Shaping a nanobody against a DUF1127 domain-containing protein

The target was a DUF1127 domain-containing protein from Rhodobacterales, possibly a single domain of it: MAYANITEHLGHGLTARIRTALDAYKAARTQRAEYRRTVDELSNLSDRELTDLGLGRYDIPEVARRHVYGH

The starting nanobody was: QVQLVESGGGLVQAGDSLTLSCAASGRTDSIKVMGWFRQHPGKEREFVASILWSIGLTYYADSVKGRFTISRDDVKNMVYLQMNSLKPEDTAVYYCAALLGYRRRIRPSEAAYWGQGTQVTVSS

The site was mostly helical, mixing the target's hydrophobic Leu42, Leu45, Leu53 and Val63 with its acidic Glu41, Glu49 and Asp52. From the binder's CDR2 loop, Leu52 rested on target Leu53, and Leu57 on target Val63 and His67. Binder Ile55 lay against target Thr38, Glu41 and Leu42, with a backbone hydrogen bond to His67.

From CDR3, Tyr102 covered target Leu45, Glu49 and Leu53, and Arg103 formed a salt bridge with target Asp52. Binder Arg104 hydrogen-bonded to that aspartate backbone to backbone and leaned on target Leu53. Numbering runs sequentially along each chain, without an antibody scheme. All structures and binding outcomes here were computed, not measured.

The first design, p.Ile55Gly + p.Leu57Pro + p.Tyr102His + p.Arg104Ile, came out far behind the starting nanobody in the prediction. It could not be placed reliably on the target, so its contacts were unknown. Glycine removed the side chain that had covered target Thr38, Glu41 and Leu42, and proline may have distorted CDR2, though no edit could be blamed alone.

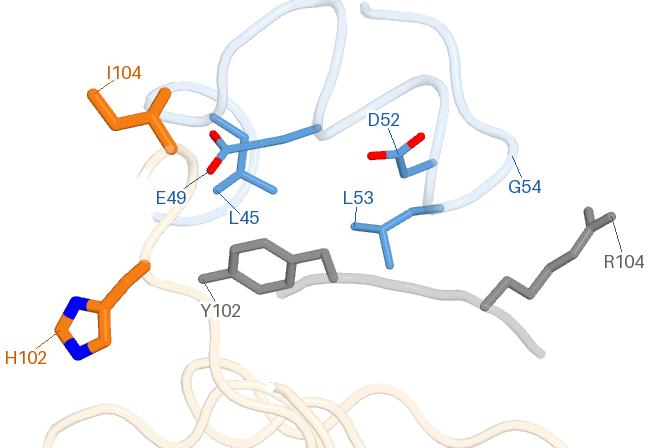
Edits p.Tyr102His + p.Arg104Ile are overlaid on the earlier pose, with old side chains gray, new ones orange, and target residues including Leu45, Glu49, Asp52 and Leu53 blue. These views use one predicted model apiece and draw its polar contacts as dashes; a bond that most other predictions lack is treated as absent in the text.

With p.Ile55Thr + p.Gly56Gln + p.Leu57Tyr + p.Arg104Val, predicted binding was greatly reduced from the start. No dependable pose emerged. Threonine offered less hydrophobic surface to target Leu42, and tyrosine needed more room beside target Val63 and His67, either of which might have contributed.

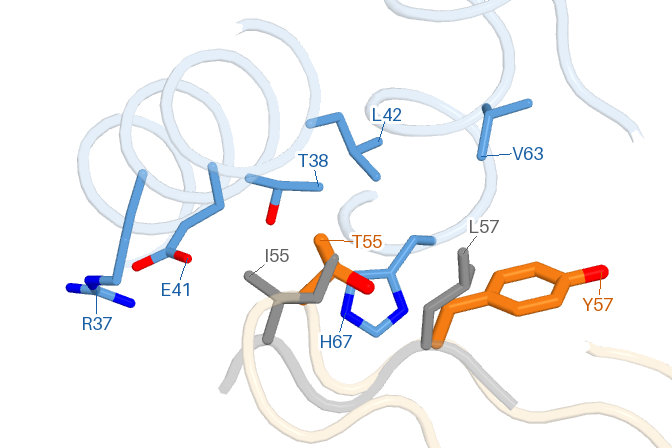
Edits p.Ile55Thr + p.Leu57Tyr are overlaid on the earlier pose near target Thr38, Leu42, Val63 and His67.

The CDR2 pair p.Leu52Asn + p.Ser54Glu scored far below the start. Its placement was uncertain, but the old contacts suggested two problems. Polar asparagine replaced a hydrophobic partner of target Leu53, and glutamate brought a negative charge to a position that had grazed the target's acidic Glu41.

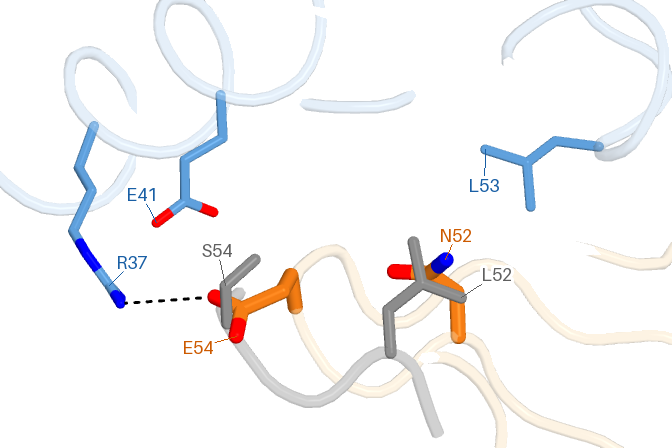
Edits p.Leu52Asn + p.Ser54Glu appear with target Arg37, Glu41 and Leu53.

Next, p.Asp29Phe + p.Gly56Pro + p.Tyr102Arg + p.Arg104Tyr ranked worse than the start. Binder Asp29, in CDR1, had made no steady contact, and Gly56 had only brushed target His67, while both edited CDR3 residues had rested on target Leu53. Without a trustworthy new pose, the contacts could not explain the decline.

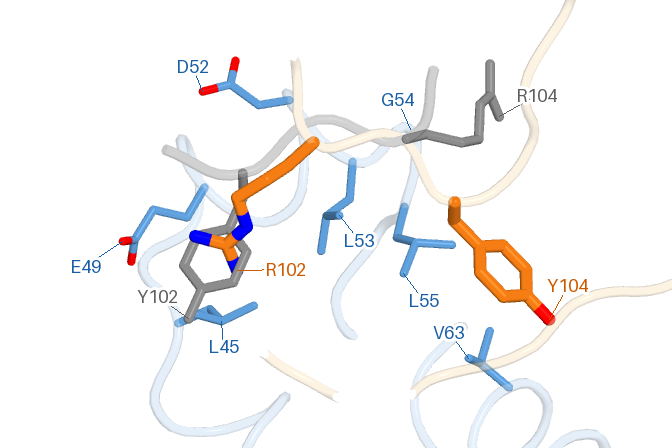
Edits p.Tyr102Arg + p.Arg104Tyr appear with target Leu45, Glu49, Asp52 and Leu53.

With p.Gly101Arg + p.Tyr102Arg + p.Arg104Ser + p.Glu110Asp, predicted binding improved over the start. Binder Arg101 formed a salt bridge with target Asp52, where glycine had made no steady contact. Arg102 kept the tyrosine's contacts with target Leu45 and Leu53 and added a salt bridge to Glu49. Arginine plausibly suited this spot because its hydrocarbon stem can lie against leucines while its charged tip reaches an acid.

Binder Ser104 retained the backbone bond to target Asp52 and the contact with Leu53, adding hydrogen bonds to the backbone of both. Binder position 110 had no steady contact before or after. The credit could not be divided, and all four edits were carried forward as the current lead.

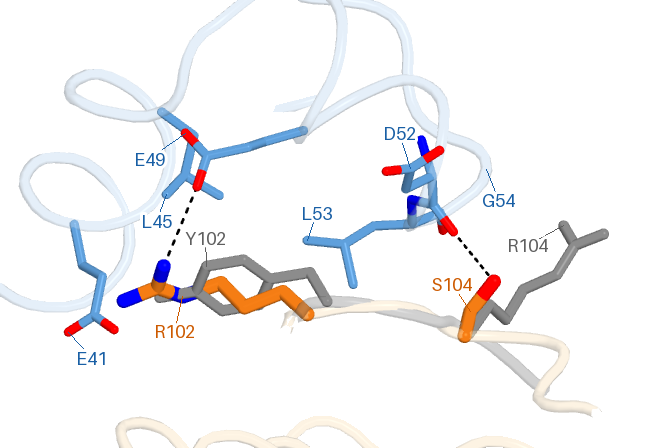
Edits p.Tyr102Arg + p.Arg104Ser appear with target Leu45, Glu49, Asp52 and Leu53.

The design with p.Tyr59His + p.Arg102Ser fell far behind this lead in the prediction. It had no reliable pose. Binder Tyr59 had only skimmed target Leu53, whereas serine at 102 was probably too short to span the target's leucines and Glu49, although the two effects were not separated.

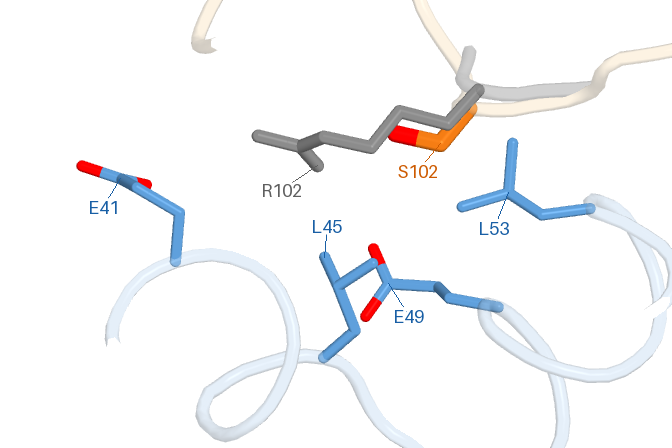
Edit p.Arg102Ser appears with target Glu41, Leu45, Glu49 and Leu53.

Under p.Gly56Leu + p.Leu57His + p.Arg103Lys + p.Ser104Ala, the modelled interface deteriorated sharply from the current lead. The new contacts could not be established. Lysine kept a positive charge for target Asp52, but alanine lacked serine's hydrogen-bonding hydroxyl, and histidine may have been too polar a partner for target Val63.

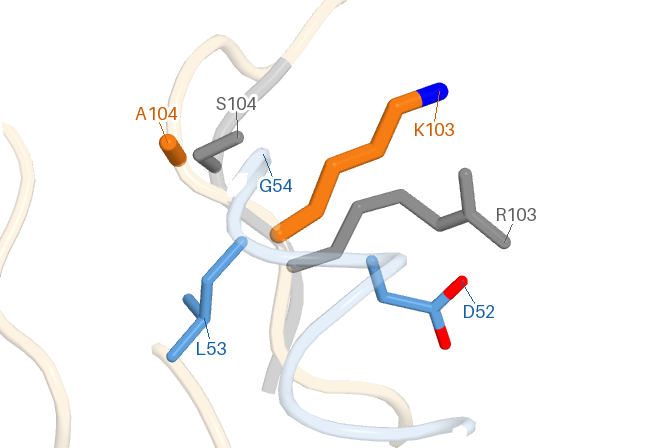
Edits p.Arg103Lys + p.Ser104Ala appear with target Asp52, Leu53 and Gly54.

After p.Arg102Lys + p.Ser104Leu, predicted binding was essentially unchanged, and the current lead stayed. Binder Lys102 touched target Leu45 but lost Leu53 and the Glu49 salt bridge. Leu104 gave up serine's extra hydrogen bonds while keeping the backbone bond to target Asp52 and the contact with Leu53. Binder Arg103 gained packing against Asp52. Apparently the lost interactions were either dispensable or offset.

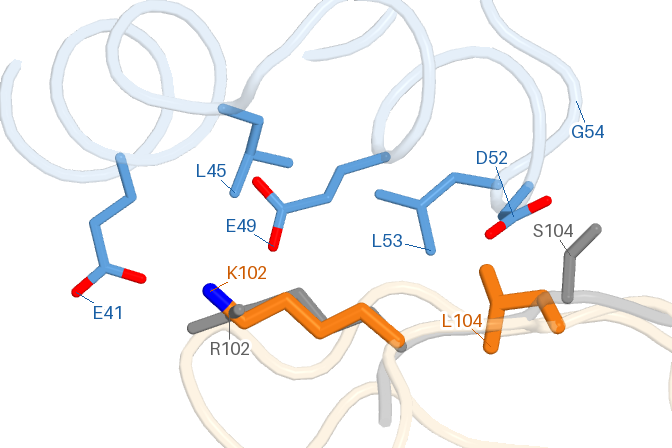
Edits p.Arg102Lys + p.Ser104Leu appear with target Leu45, Glu49, Asp52 and Leu53.

The combination p.Leu57Ile + p.Arg102Gln + p.Arg103Glu + p.Ser104Thr ranked far worse than the current lead. Its position on the target was unresolved. Charge offered a likely explanation, since target Glu49 lost its positive partner and an acid replaced an arginine paired with target Asp52.

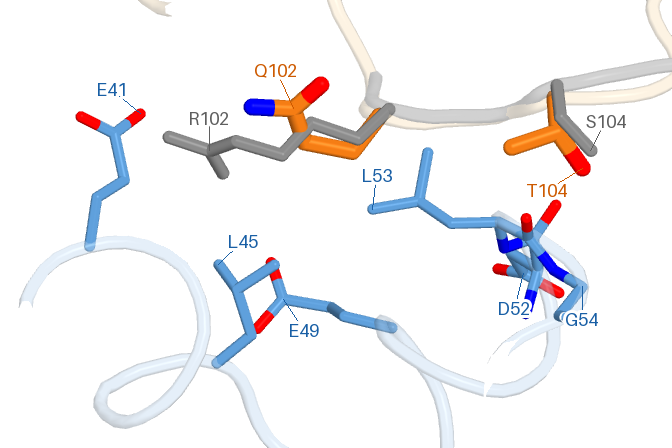
Edits p.Arg102Gln + p.Ser104Thr are overlaid on the earlier pose near target Leu45, Glu49, Asp52 and Leu53.

With p.Ser30Asp + p.Arg102Leu + p.Ser104Phe + p.Ile106Arg, the nanobody scored far below the current lead. No clear binding arrangement emerged. Binder positions 30 and 106 had lacked steady contacts, so suspicion fell on the other two: leucine could not pair with target Glu49, and phenylalanine may have crowded the target backbone around Asp52.

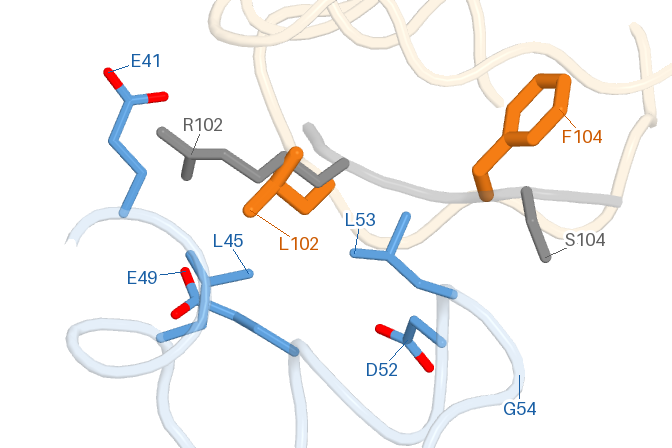
Edits p.Arg102Leu + p.Ser104Phe appear with target Leu45, Glu49, Asp52 and Leu53.

The edits p.Ser54Gly + p.Gly56Ser + p.Arg101Tyr + p.Arg103Phe greatly reduced predicted binding. In the current lead, binder Ser54 hydrogen-bonded to target Glu41, and both arginines formed salt bridges with target Asp52. Removing these polar groups together was a plausible cause, though there was no firm pose to confirm it.

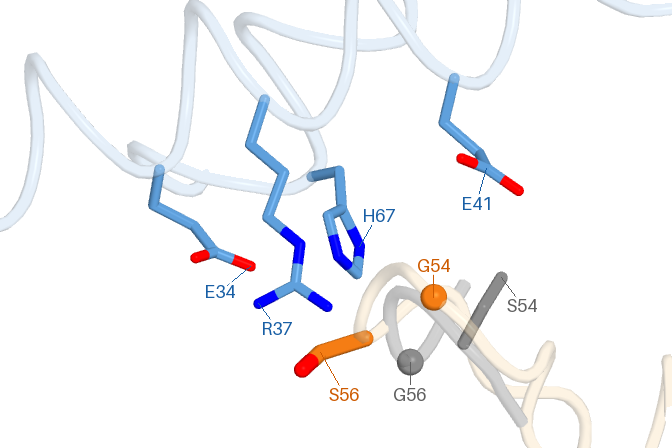
Edits p.Ser54Gly + p.Gly56Ser appear with target Glu34, Arg37, Glu41 and His67.

The pair p.Leu52Tyr + p.Arg101Leu came out far ahead of the current lead in the prediction. Where binder Leu52 had reached only target Leu53, tyrosine also lay against Glu41, Leu42 and Leu45 and hydrogen-bonded to Glu41. A broad ring tipped with a hydroxyl seemed well matched to a leucine patch bordered by an acid.

Binder Leu101 lost the salt bridge and made no steady contact, while Arg103 gained packing against target Asp52. The contacts pointed to tyrosine as the likelier source of the gain, but neither edit was tested alone. Both were carried forward into the current lead.

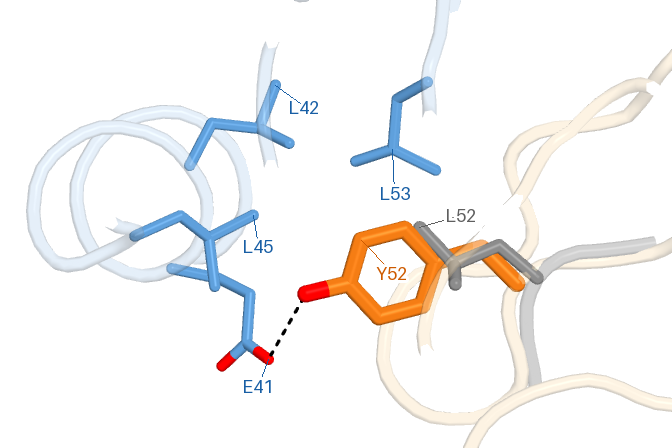
Edit p.Leu52Tyr appears with target Glu41, Leu42, Leu45 and Leu53.

With p.Tyr52Phe + p.Ile55Val + p.Gly56Ser + p.Leu57Asp, the modelled interface deteriorated severely from that lead. The binder could not be placed with confidence. Phenylalanine lacked the hydroxyl for target Glu41, valine shortened the side chain over target Leu42, and aspartate put a charge where leucine had met target Val63. Any of these might have mattered.

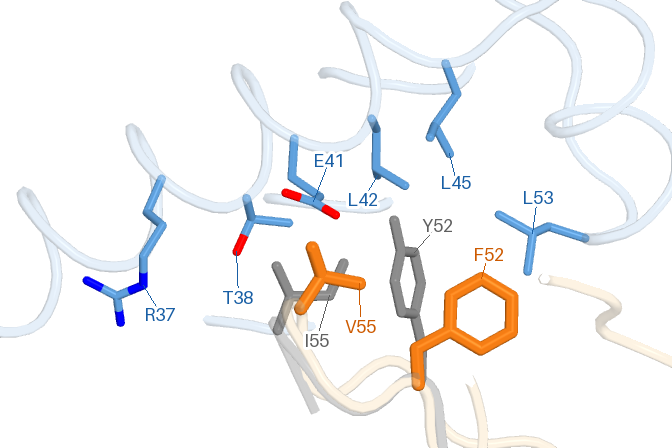
Edits p.Tyr52Phe + p.Ile55Val are overlaid on the earlier pose near target Thr38, Glu41, Leu42, Leu45 and Leu53.

The design carrying p.Leu57Phe + p.Ser104Leu ranked worse than the current lead. Binder Phe57 kept target Val63 and His67 and also reached target Leu42 and Leu55, while binder Ile55 gained packing against His67. However, binder Tyr52 lost touch with target Leu42 and Leu45, and Leu104 lacked serine's extra hydrogen bonds. Since Leu104 had been tolerated in an earlier design, one reading was that the new ring made its contacts at the tyrosine's expense.

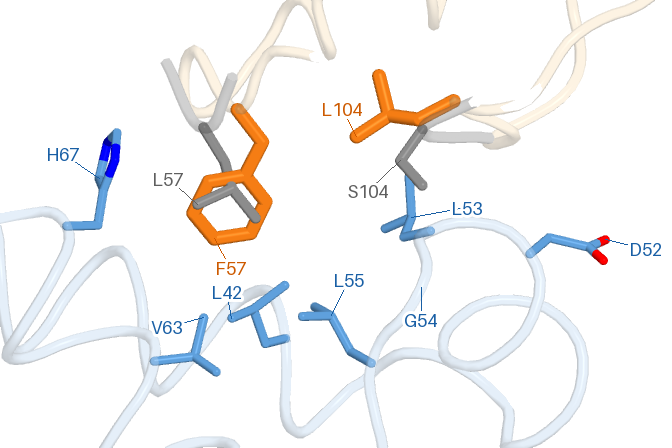
Edits p.Leu57Phe + p.Ser104Leu appear with target Leu42, Asp52, Leu53, Leu55, Val63 and His67.

Following p.Ser54Tyr + p.Ile55His, predicted binding was much reduced from the current lead. The pose was uncertain. Two rings may have fitted poorly where a small serine had bonded to target Glu41 and isoleucine had nestled against the same helix.

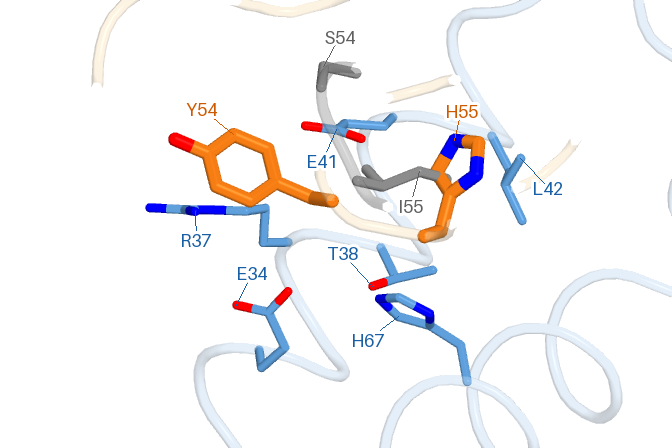
Edits p.Ser54Tyr + p.Ile55His appear with target Arg37, Thr38, Glu41, Leu42 and His67.

The set p.Ser54Val + p.Ile55Leu + p.Leu57Val + p.Arg103Ser scored far below the current lead. It too lacked a dependable pose. The edits removed polar partners of target Glu41 and Asp52 while reshaping both hydrophobic side chains, so the cost of the conservative swaps themselves remained unknown.

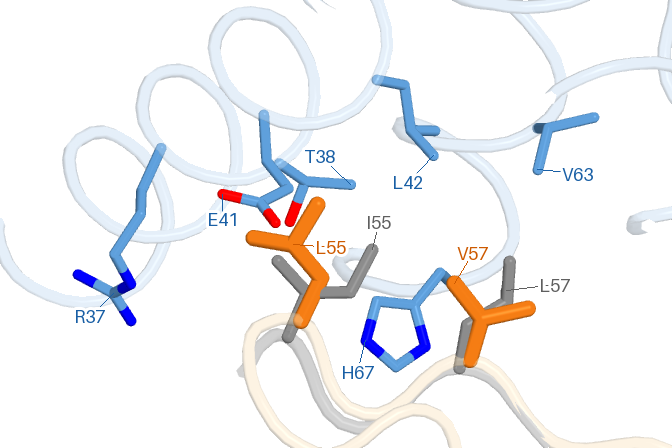
Edits p.Ile55Leu + p.Leu57Val are overlaid on the earlier pose near target Thr38, Leu42, Val63 and His67.

The best design overall carried p.Leu52Tyr + p.Gly101Leu + p.Tyr102Arg + p.Arg104Ser + p.Glu110Asp relative to the start. It ranked far better than the starting nanobody, and its interface was predicted with moderate confidence.

Its sequence was: QVQLVESGGGLVQAGDSLTLSCAASGRTDSIKVMGWFRQHPGKEREFVASIYWSIGLTYYADSVKGRFTISRDDVKNMVYLQMNSLKPEDTAVYYCAALLLRRSRIRPSDAAYWGQGTQVTVSS

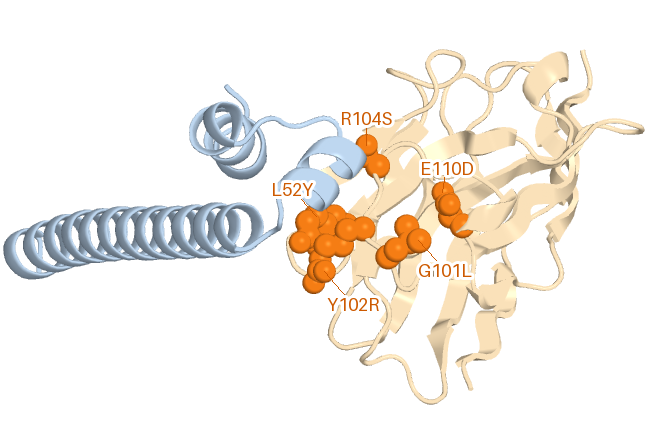
The whole final complex is shown with the target pale blue, the binder pale orange, and side chains that differ from the start as orange spheres.

For this target, the predictions favored a CDR2 that covered the hydrophobic surface while hydrogen-bonding to target Glu41. That meant tyrosine at binder position 52 across the leucine patch, a small serine at 54, isoleucine at 55 against target Thr38 and Leu42, and leucine at 57 against target Val63 and His67.

In CDR3, they favored a long, positive side chain at 102 beside target Leu45 and Glu49, and arginine at 103 for target Asp52. Position 104 kept its backbone bond with arginine, serine or leucine, with serine adding further hydrogen bonds. A salt bridge from binder position 101 was not required.

The predictions disfavored designs that put acids near the target's acids, removed the positive charge at binder position 102, replaced Ile55 or Arg103, or made position 57 polar or bulkier. Because edits always came in groups, these preferences were inferred from combinations, and extra contacts at one position did not guarantee a better modelled interface.